The target was lysozyme M1 from Rhodobacterales, or possibly one domain of it. The binding site was formed largely by loops and offered aromatic, polar and charged side chains.

Target sequence: MFKKFAITAVLALVAACGAPSGTSVGPMIIGDSDPVRFSGKQPTSFAVRGMDAARFQTSVDWARAKAVGIEFVFLKATEGGDLKDIKFRDHWRGAGRAGVARGAYHFYYFCTDPATQARFFIQNVPRTKGSLPPVLDMEWNPFSPTCKRRPDGATVRAEMKVWMDIVEAHYGQRPIIYTTPRFYKENGLSAIKREEFWLRTTAKTPREAFPGQPWRFWQYTATGTLPGTPGAVDINAFNGSADDWAAWRARRSVQ

Starting binder, a 63-residue minibinder: MREAFAARAERLLRMYKTGKMSAASLRKALRPYFDFYHDLPPEARHLVKQVYERLDEEEEYRR

This is the structural model for those sequences.
């Protein structure tokens, strides 16, 4: 007698659970809570977009991120000679399971020699077949409690070369340089030739903020939104078509 | 105090973005948060860092 009523109640619960719409995860798009209108081609019109993340992204819904068009992620692995990002392993595995192309980045610390930092990155980032090239994150850290050193641009560029040479030798791929408008200009990074750049500029285009600088990735927002991922997310555009992305990945993936 | 810092920083940033506050005024209003950054809760530190990064870009665009 109660068994027939219980079966009916179970079917009703299944039907109720089958129709969520934006209530728990948000809209099924790559969104932005504070979008900027850029001059010319909008970053949202690039065929291939991705994210970057660190420990502040305490959780990521990788399946939904992939479903809405996140094709790649750069994940913070290390800073200086001794700081590991506590979310790196979880994010790395999660991105891999969801088929999001994954790369690791190192936040450069100006009070430790570049070779020590390169070895520390290598110790903490697996050489994973199909992964993206390592990234060297070059920016000032005004909040560092332990490092106030700001070397001149020639010294900065020499230290970058040491880190990049060691990391390239280990992974078989030349690292990508991530930087900001201020760091780039102050340190004469325009003098660096034949390297791929990932440029942060969230209110102006790369052409406006980095005149004459070729770029591979554009970090165009720090206020991005993804379904099922709480909080703000950095979103990036790849400079090219979907076919350009496939060709670039064939050349630049770690073996 | 944790949410008070975050809520204030968000309101000040909105005033800047809507033209009610200049970049210079925003930097002055946020100076205590920049000066005492390591005393802030983790959530507030992240927001303050994001605002600092945006101001740093905006100042460089104008130089």
């Amino acid at each position: 007698m109660f068994k027939k009523f219980a079966i009916t109640a179970v079917l009703a619960l299944v039907a109720a659970c089958g129709a969520p719409s934006g209530t728990s995860v948000g809209p099924m798009i790559i969104g932005d809570s504070d979008p900027v209108r850029f001059s010319g081609k909008q970053p949202t019109s690039f065929a291939v977009r991705g994210m970057d993340a660190a420990r502040f992204q305490t959780s990521v819904d990788w399946a939904r991120a992939k479903a809405v068009g996140i094709e790649f992620v750069f994940l913070k692995a290390t800073e200086g000679g001794d700081l590991k990002d506590i979310k790196f392993r979880d994010h790395w595995r999660g991105a891999g399971r969801a088929g999001v192309a994954r790369g690791a980045y190192h936040f450069y610390y100006f009070c430790t020699d570049p070779a020590t930092q390169a070895r520390f990155f290598i110790q903490n980032v697996p050489r994973t077949k199909g992964s993206l090239p390592p990234v060297l994150d070059m920016e000032w850290n005004p909040f560092s409690p332990t490092c106030k050193r700001r070397p001149d641009g020639a010294t900065v560029r020499a230290e970058m070369k040491v880190w990049m040479d060691i990391v390239e030798a280990h992974y078989g791929q030349r690292p990508i340089i991530y930087t900001t408008p201020r760091f780039y200009k102050e340190n004469g990074l325009s003098a660096i030739k034949r390297e791929e750049f990932w440029l942060r500029t969230t209110a102006k285009t790369p052409r406006e903020a980095f005149p004459g600088q070729p770029w591979r990735f554009w970090q165009y927002t720090a206020t991005g939104t993804l379904p099922g991922t709480p909080g703000a997310v950095d979103i990036n555009a790849f400079n090219g078509s979907a076919d350009d992305w496939a060709a670039w990945r064939a050349r630049r993936s770690v073996q | 105090m944790r949410e008070a810092f975050a809520a204030r920083a968000e309101r000040l940033l909105r005033m800047y973005k809507t033209g009610k506050m200049s970049a210079a005024s925003l930097r002055k209003a946020l100076r205590p948060y920049f000066d005492f950054y390591h005393d802030l809760p983790p959530e507030a530190r992240h927001l303050v860092k994001q605002v600092y990064e945006r101001l740093d870009e905006e100042e460089e665009y104008r130089r």

All structures and binding effects described here were computed, not measured. In the starting model, the binder's third helix and the loop preceding it lay against the target's Phe56 and Phe143, while the acidic end of that helix faced the target's Arg182, Lys185 and Arg200. Each variant was made by mutating the best design so far and was compared with it.

R63E reversed the charge of the binder's terminal residue, which had sat near the like-charged Arg182 and Lys185 of the target. The predicted interaction was greatly weakened, and the mutation was dropped. No reliable binding pose emerged. Charge alone would have suggested a gain, and the contacts did not explain the loss, although this end of the binder was already rich in glutamate.

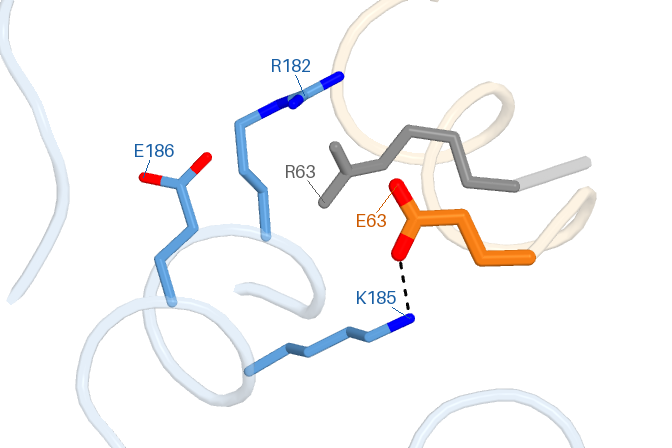
R63E near target Arg182, Lys185 and Glu186, with the old side chain in gray, the new one in orange and target residues in blue. The close-ups each come from a single predicted structure, whose polar contacts are dashed; the discussion ignores those that don't recur across predictions.

R45Q replaced an arginine in the third helix that had no steady contact with the target. It seemed to help predicted binding and was carried forward. Gln45 formed a hydrogen bond with target Arg55, and the pose shifted so that binder Val48 packed against target Phe143 and binder Lys49 against target Phe56. A neutral amide was probably a better neighbor for Arg55 than another positive charge.

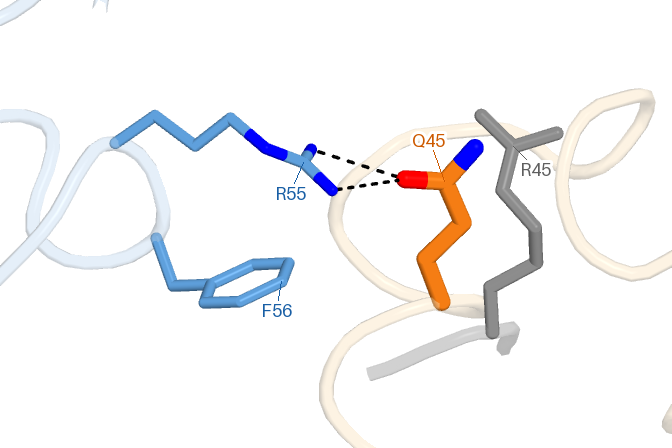
R45Q beside target Arg55 and Phe56.

H38I changed a loop histidine that had hydrogen-bonded to the backbone of target Phe143 and rested on target Pro145. It yielded a binder predicted to be about equivalent to the best design so far, and was not kept. Ile38 retained the proline contact but lost the hydrogen bond, suggesting that nonpolar packing sufficed here.

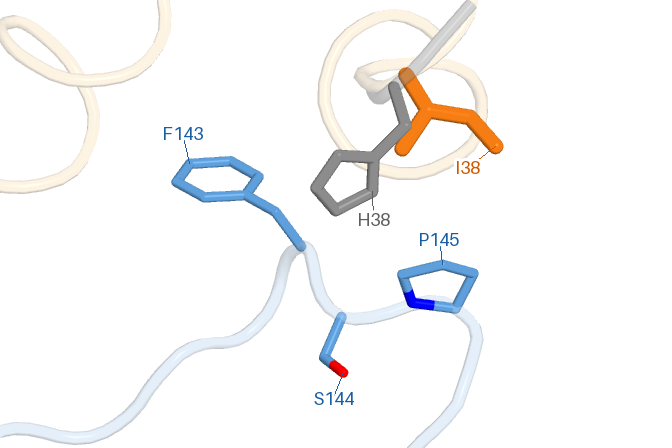
H38I beside target Phe143, Ser144 and Pro145.

Q45S+E57I altered the third helix at the glutamine bonded to target Arg55 and at Glu57, which had formed a salt bridge with target Arg200 and hydrogen bonds with the side chain and backbone of target Thr202. When binding was modelled, the pair hurt it severely and was discarded. The binder could not be placed with confidence. Serine may have been too short to reach Arg55, and isoleucine could not make the glutamate's polar contacts, but their effects could not be separated.

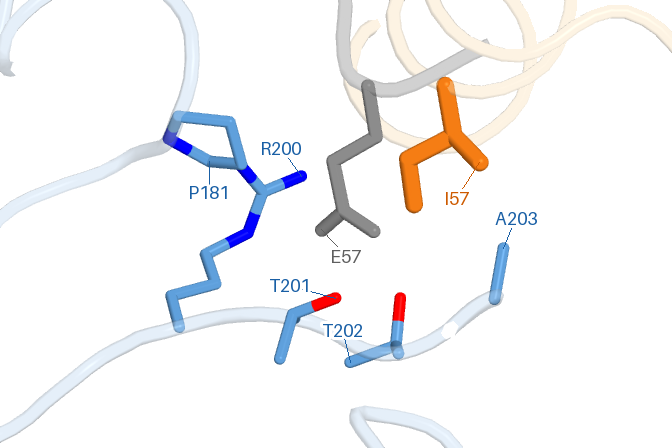
E57I near target Pro181, Arg200, Thr201, Thr202 and Ala203.

E57Y changed that glutamate alone, putting an aromatic ring at the position that had engaged target Arg200 and Thr202. The predicted interaction was again greatly weakened, and Glu57 stayed. The model gave no dependable pose. Tyrosine can form hydrogen bonds but lacks the negative charge, so losing the salt bridge was a plausible cause.

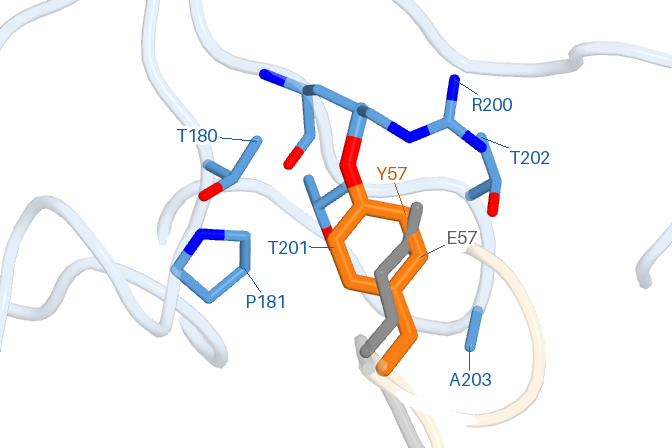
E57Y among target Pro181, Arg200, Thr202 and their neighbors.

Q50L replaced a third-helix glutamine that had hydrogen-bonded to the backbone of target Ala222. It seemed not to matter for predicted binding and was set aside. Leu50 packed against Ala222 instead, while binder Tyr61 lost a hydrogen bond to the backbone of target Lys204. The new nonpolar contact may have roughly offset these losses.

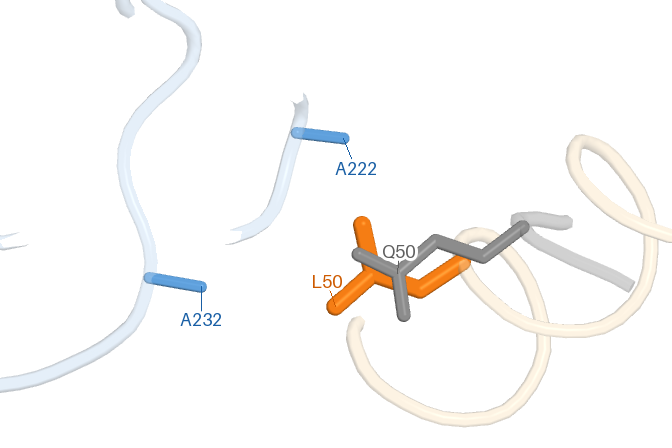
Q50L beside target Ala222 and Ala232.

Y37R exchanged a loop tyrosine that had leaned on target Phe143. It yielded a far looser binder by prediction and was rejected. No convincing complex was obtained. A flexible, charged side chain was probably a poor substitute for a ring against the phenylalanine, and it may also have been repelled by target Arg55 nearby.

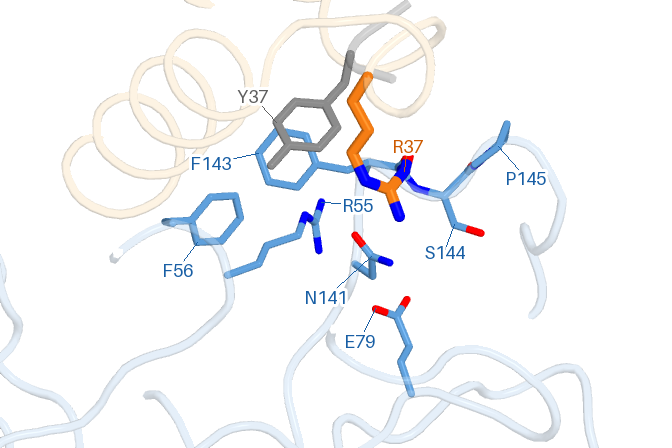
Y37R with target Phe143, Arg55, Phe56 and surrounding residues.

R14Q+P42L combined a mutation in the first helix, where Arg14 had no steady target contact, with one early in the third, where Pro42 had only grazed target Arg55 and Phe56. The pair helped computed binding, and both mutations were carried forward. Leu42 packed against Arg55 and Phe56, whereas Gln14 remained out of contact. The longer nonpolar side chain offered the more obvious explanation, but neither mutation was tested alone.

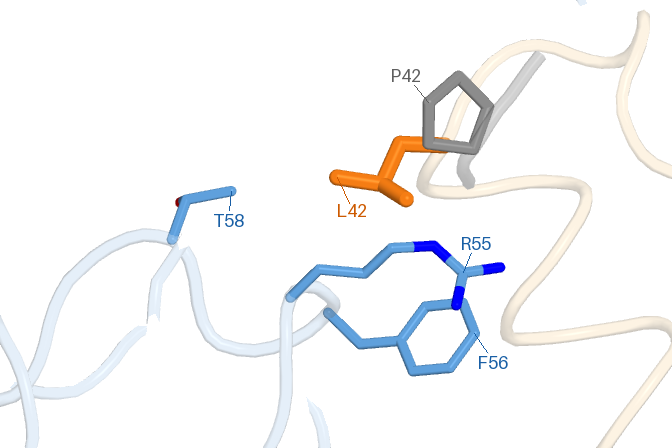
P42L beside target Arg55, Phe56 and Thr58.

R54P placed proline within the third helix, replacing an arginine that had formed a salt bridge with target Asp34. The predicted interaction was weakened, and the mutation was not retained. Pro54 made no steady contact and the pose shifted. Binder Asp56 gained a backbone hydrogen bond to target Arg182 but lost its packing there and approached the like-charged target Glu139, while binder Glu59 lost its salt bridge to Arg182. Proline cannot donate a helical hydrogen bond and may have distorted this segment.

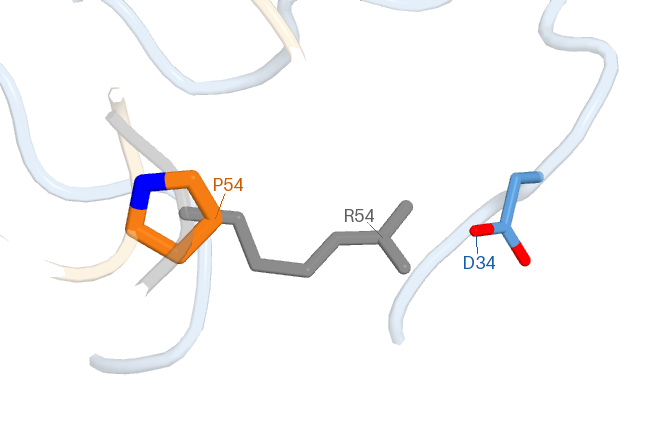
R54P near target Asp34.

R2M+A6V made two first-helix positions more hydrophobic, neither of which had been in steady contact with the target. The pair seemed to make little difference to predicted binding and was left out. Met2 and Val6 also stayed clear of the target, which probably accounted for the result.

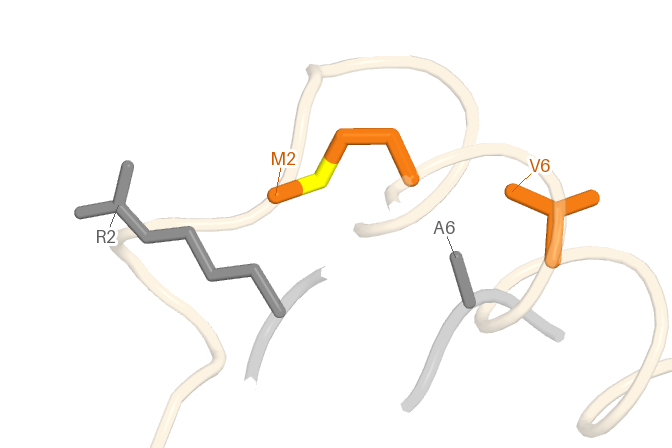
R2M+A6V, with the old binder laid onto the new pose and no target residue close enough to be drawn.

F34Y added a hydroxyl to a loop phenylalanine that had packed against target Pro142 and Phe143. It yielded a binder predicted to be tighter and became the best design so far. Tyr34 kept the same packing and showed no new hydrogen bond, so the contacts did not explain the gain. The salt bridge between binder Arg54 and target Asp34 disappeared, suggesting that it was dispensable and that R54P had suffered more from the proline itself.

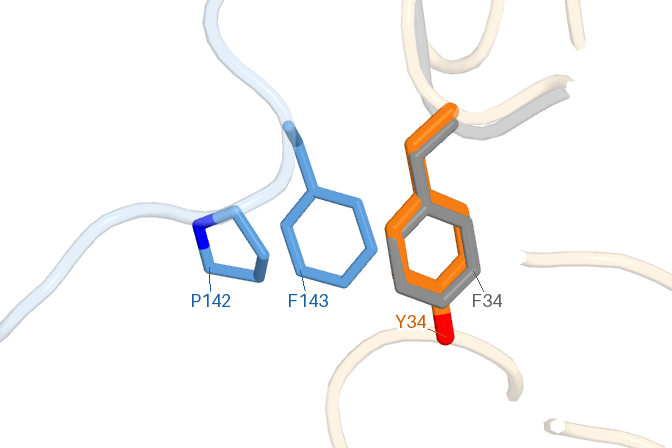
F34Y beside target Pro142 and Phe143.

L55M exchanged a third-helix leucine that had no steady target contact. In the computed comparison it neither helped nor hurt binding appreciably, and Leu55 was kept. Met55 did not engage the target either, as might be expected of a conservative change at such a position.

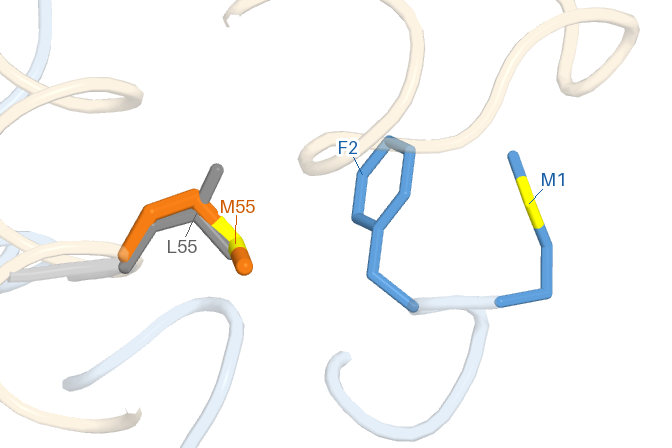
L55M with target Met1 and Phe2.

H38Q+Q50V changed the loop histidine, by then only brushing target Arg55, Phe143 and Pro145, and the glutamine bonded to the backbone of target Ala222. The predicted interaction was weakened, and neither mutation was kept. Gln38 had no steady contact, Val50 packed on Ala222, and in a shifted pose binder Lys49 lost its contact with target Phe143. Both positions had tolerated other substitutions, so valine's poor helix propensity or the lost loop contact might have been responsible, but neither was isolated.

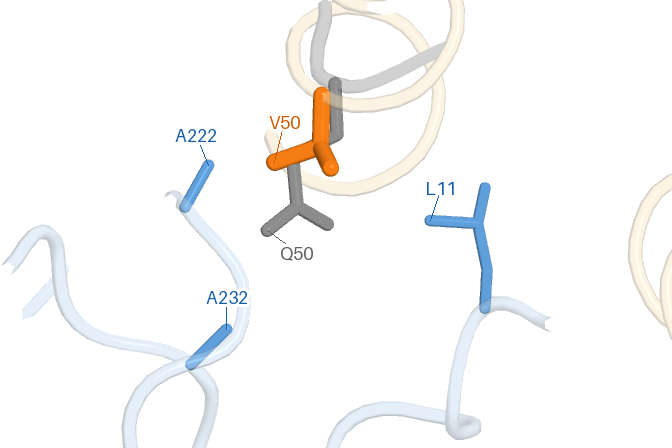
Q50V near target Leu11, Ala222 and Ala232.

E57Y was then applied to the updated binder, in which Glu57 still bonded to target Arg200 and Thr202 and also packed on target Pro181. It seemed to hurt predicted binding and was discarded. This time a pose was obtained, with Tyr57 packing on target Pro181, Thr201 and Ala203 and hydrogen-bonding to Thr201 and the backbone of Ala203 and Lys204. However, the salt bridge was gone, binder Tyr61 lost its hydrogen bonds to the backbone of Thr202 and Ala203, and binder Lys49 left target Phe143. The ring's new contacts apparently did not make up for those lost.

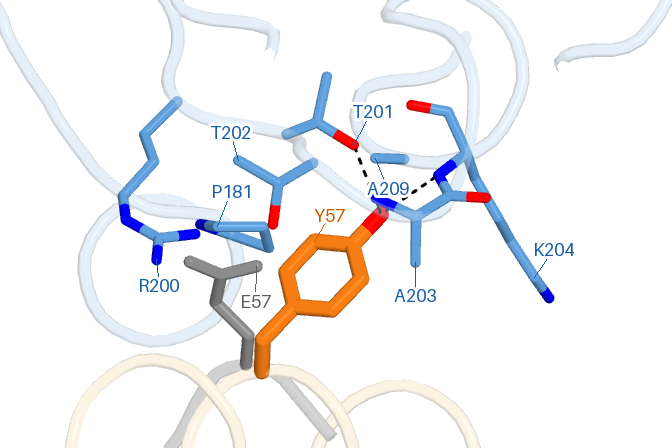
E57Y among target Pro181, Arg200 to Lys204, and Ala209.

E57I+E59K replaced two third-helix glutamates, which had formed salt bridges with target Arg200 and Arg182, respectively. The pair yielded a much looser binder by prediction and was rejected. No trustworthy pose was found. Isoleucine removed the charge facing Arg200, and lysine would be expected to repel Arg182, although the share of each was unknown.

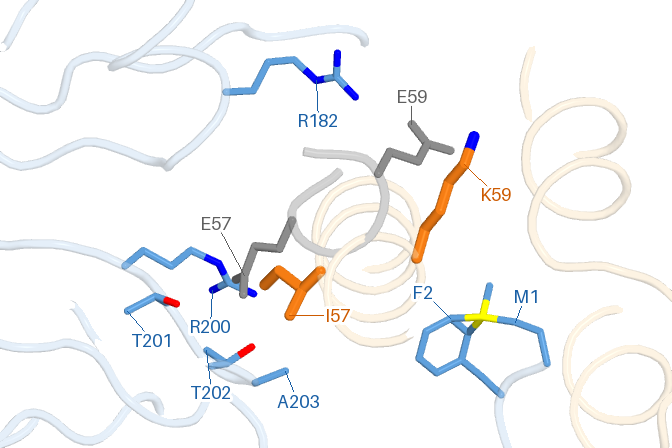
E57I+E59K near target Arg182, Arg200 and Thr202, with the variant laid onto the earlier design's pose.

Y34R replaced the loop tyrosine lying against target Pro142 and Phe143. On evaluation it neither clearly helped nor hurt predicted binding, and Tyr34 was retained. Arg34 made only glancing contact with those residues, and packing was lost between binder Lys49 and target Phe143 and between binder Glu60 and target Lys185. The contacts did not explain this tolerance, but a ring appeared less necessary here than at position 37.

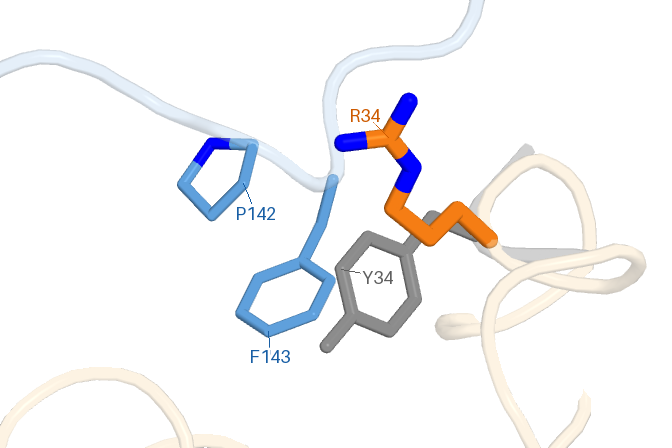
Y34R beside target Pro142 and Phe143.

E57T substituted a short polar residue for the glutamate that had engaged target Pro181, Arg200 and Thr202. The predicted interaction was weakened, and the mutation was dropped. Thr57 made no steady contact, binder Tyr61 lost its hydrogen bond to the Thr202 backbone, and binder Lys49 and Glu60 lost packing on target Phe143 and Lys185, respectively. Taken with the other substitutions here, this suggested a need for glutamate's combination of reach and negative charge.

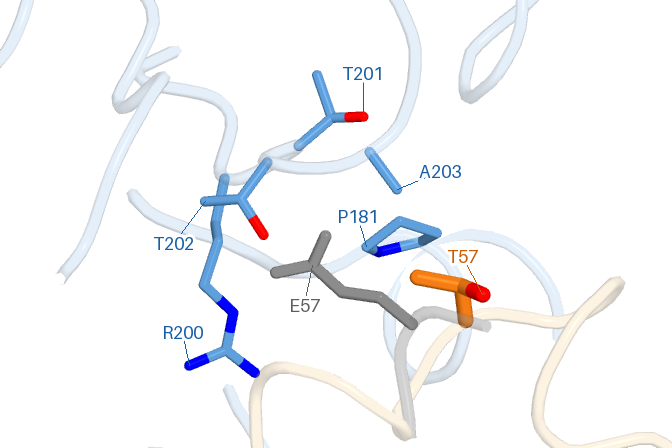
E57T near target Pro181, Arg200, Thr201, Thr202 and Ala203.

The best design overall carried R14Q+F34Y+P42L+R45Q. It was predicted to bind far better than the starting design, and its interface was modelled with confidence.

Final sequence: MREAFAARAERLLQMYKTGKMSAASLRKALRPYYDFYHDLPLEAQHLVKQVYERLDEEEEYRR

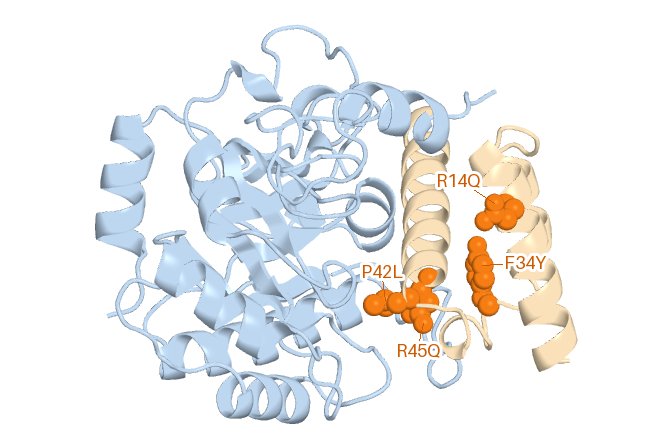
The whole final complex, with the target in pale blue, the binder in pale orange and the side chains that differ from the start as orange spheres.

Overall, the predictions favored a binder that paired nonpolar packing on the target's phenylalanines with acidic residues at its basic patch. Binder Glu57, bonded to target Arg200 and Thr202, had the strongest support, since every variant lacking it fared worse. Binder Glu53, Asp56, Glu59 and Glu60 added salt bridges to target Arg200, Arg182 and Lys185, and binder Tyr61 engaged the target loop from Thr201 to Lys204, although none of these binder residues was mutated alone. Target Phe143 was covered by binder Tyr34, Tyr37, Val48, Lys49 and Tyr52, with the ring at position 37 apparently hard to replace and tyrosine preferred to phenylalanine at 34. Beside target Arg55 and Phe56, the models favored a neutral hydrogen-bonding residue at binder position 45 and probably a larger nonpolar one at 42.

Binder positions 38 and 50 accepted isoleucine and leucine, respectively, without predicted benefit, and the mutations tried at 2, 6 and 55 changed little. The predictions argued against removing the charge at 57, placing arginine at 37 or 45, introducing proline in the middle of the third helix, and replacing the terminal Arg63 with glutamate.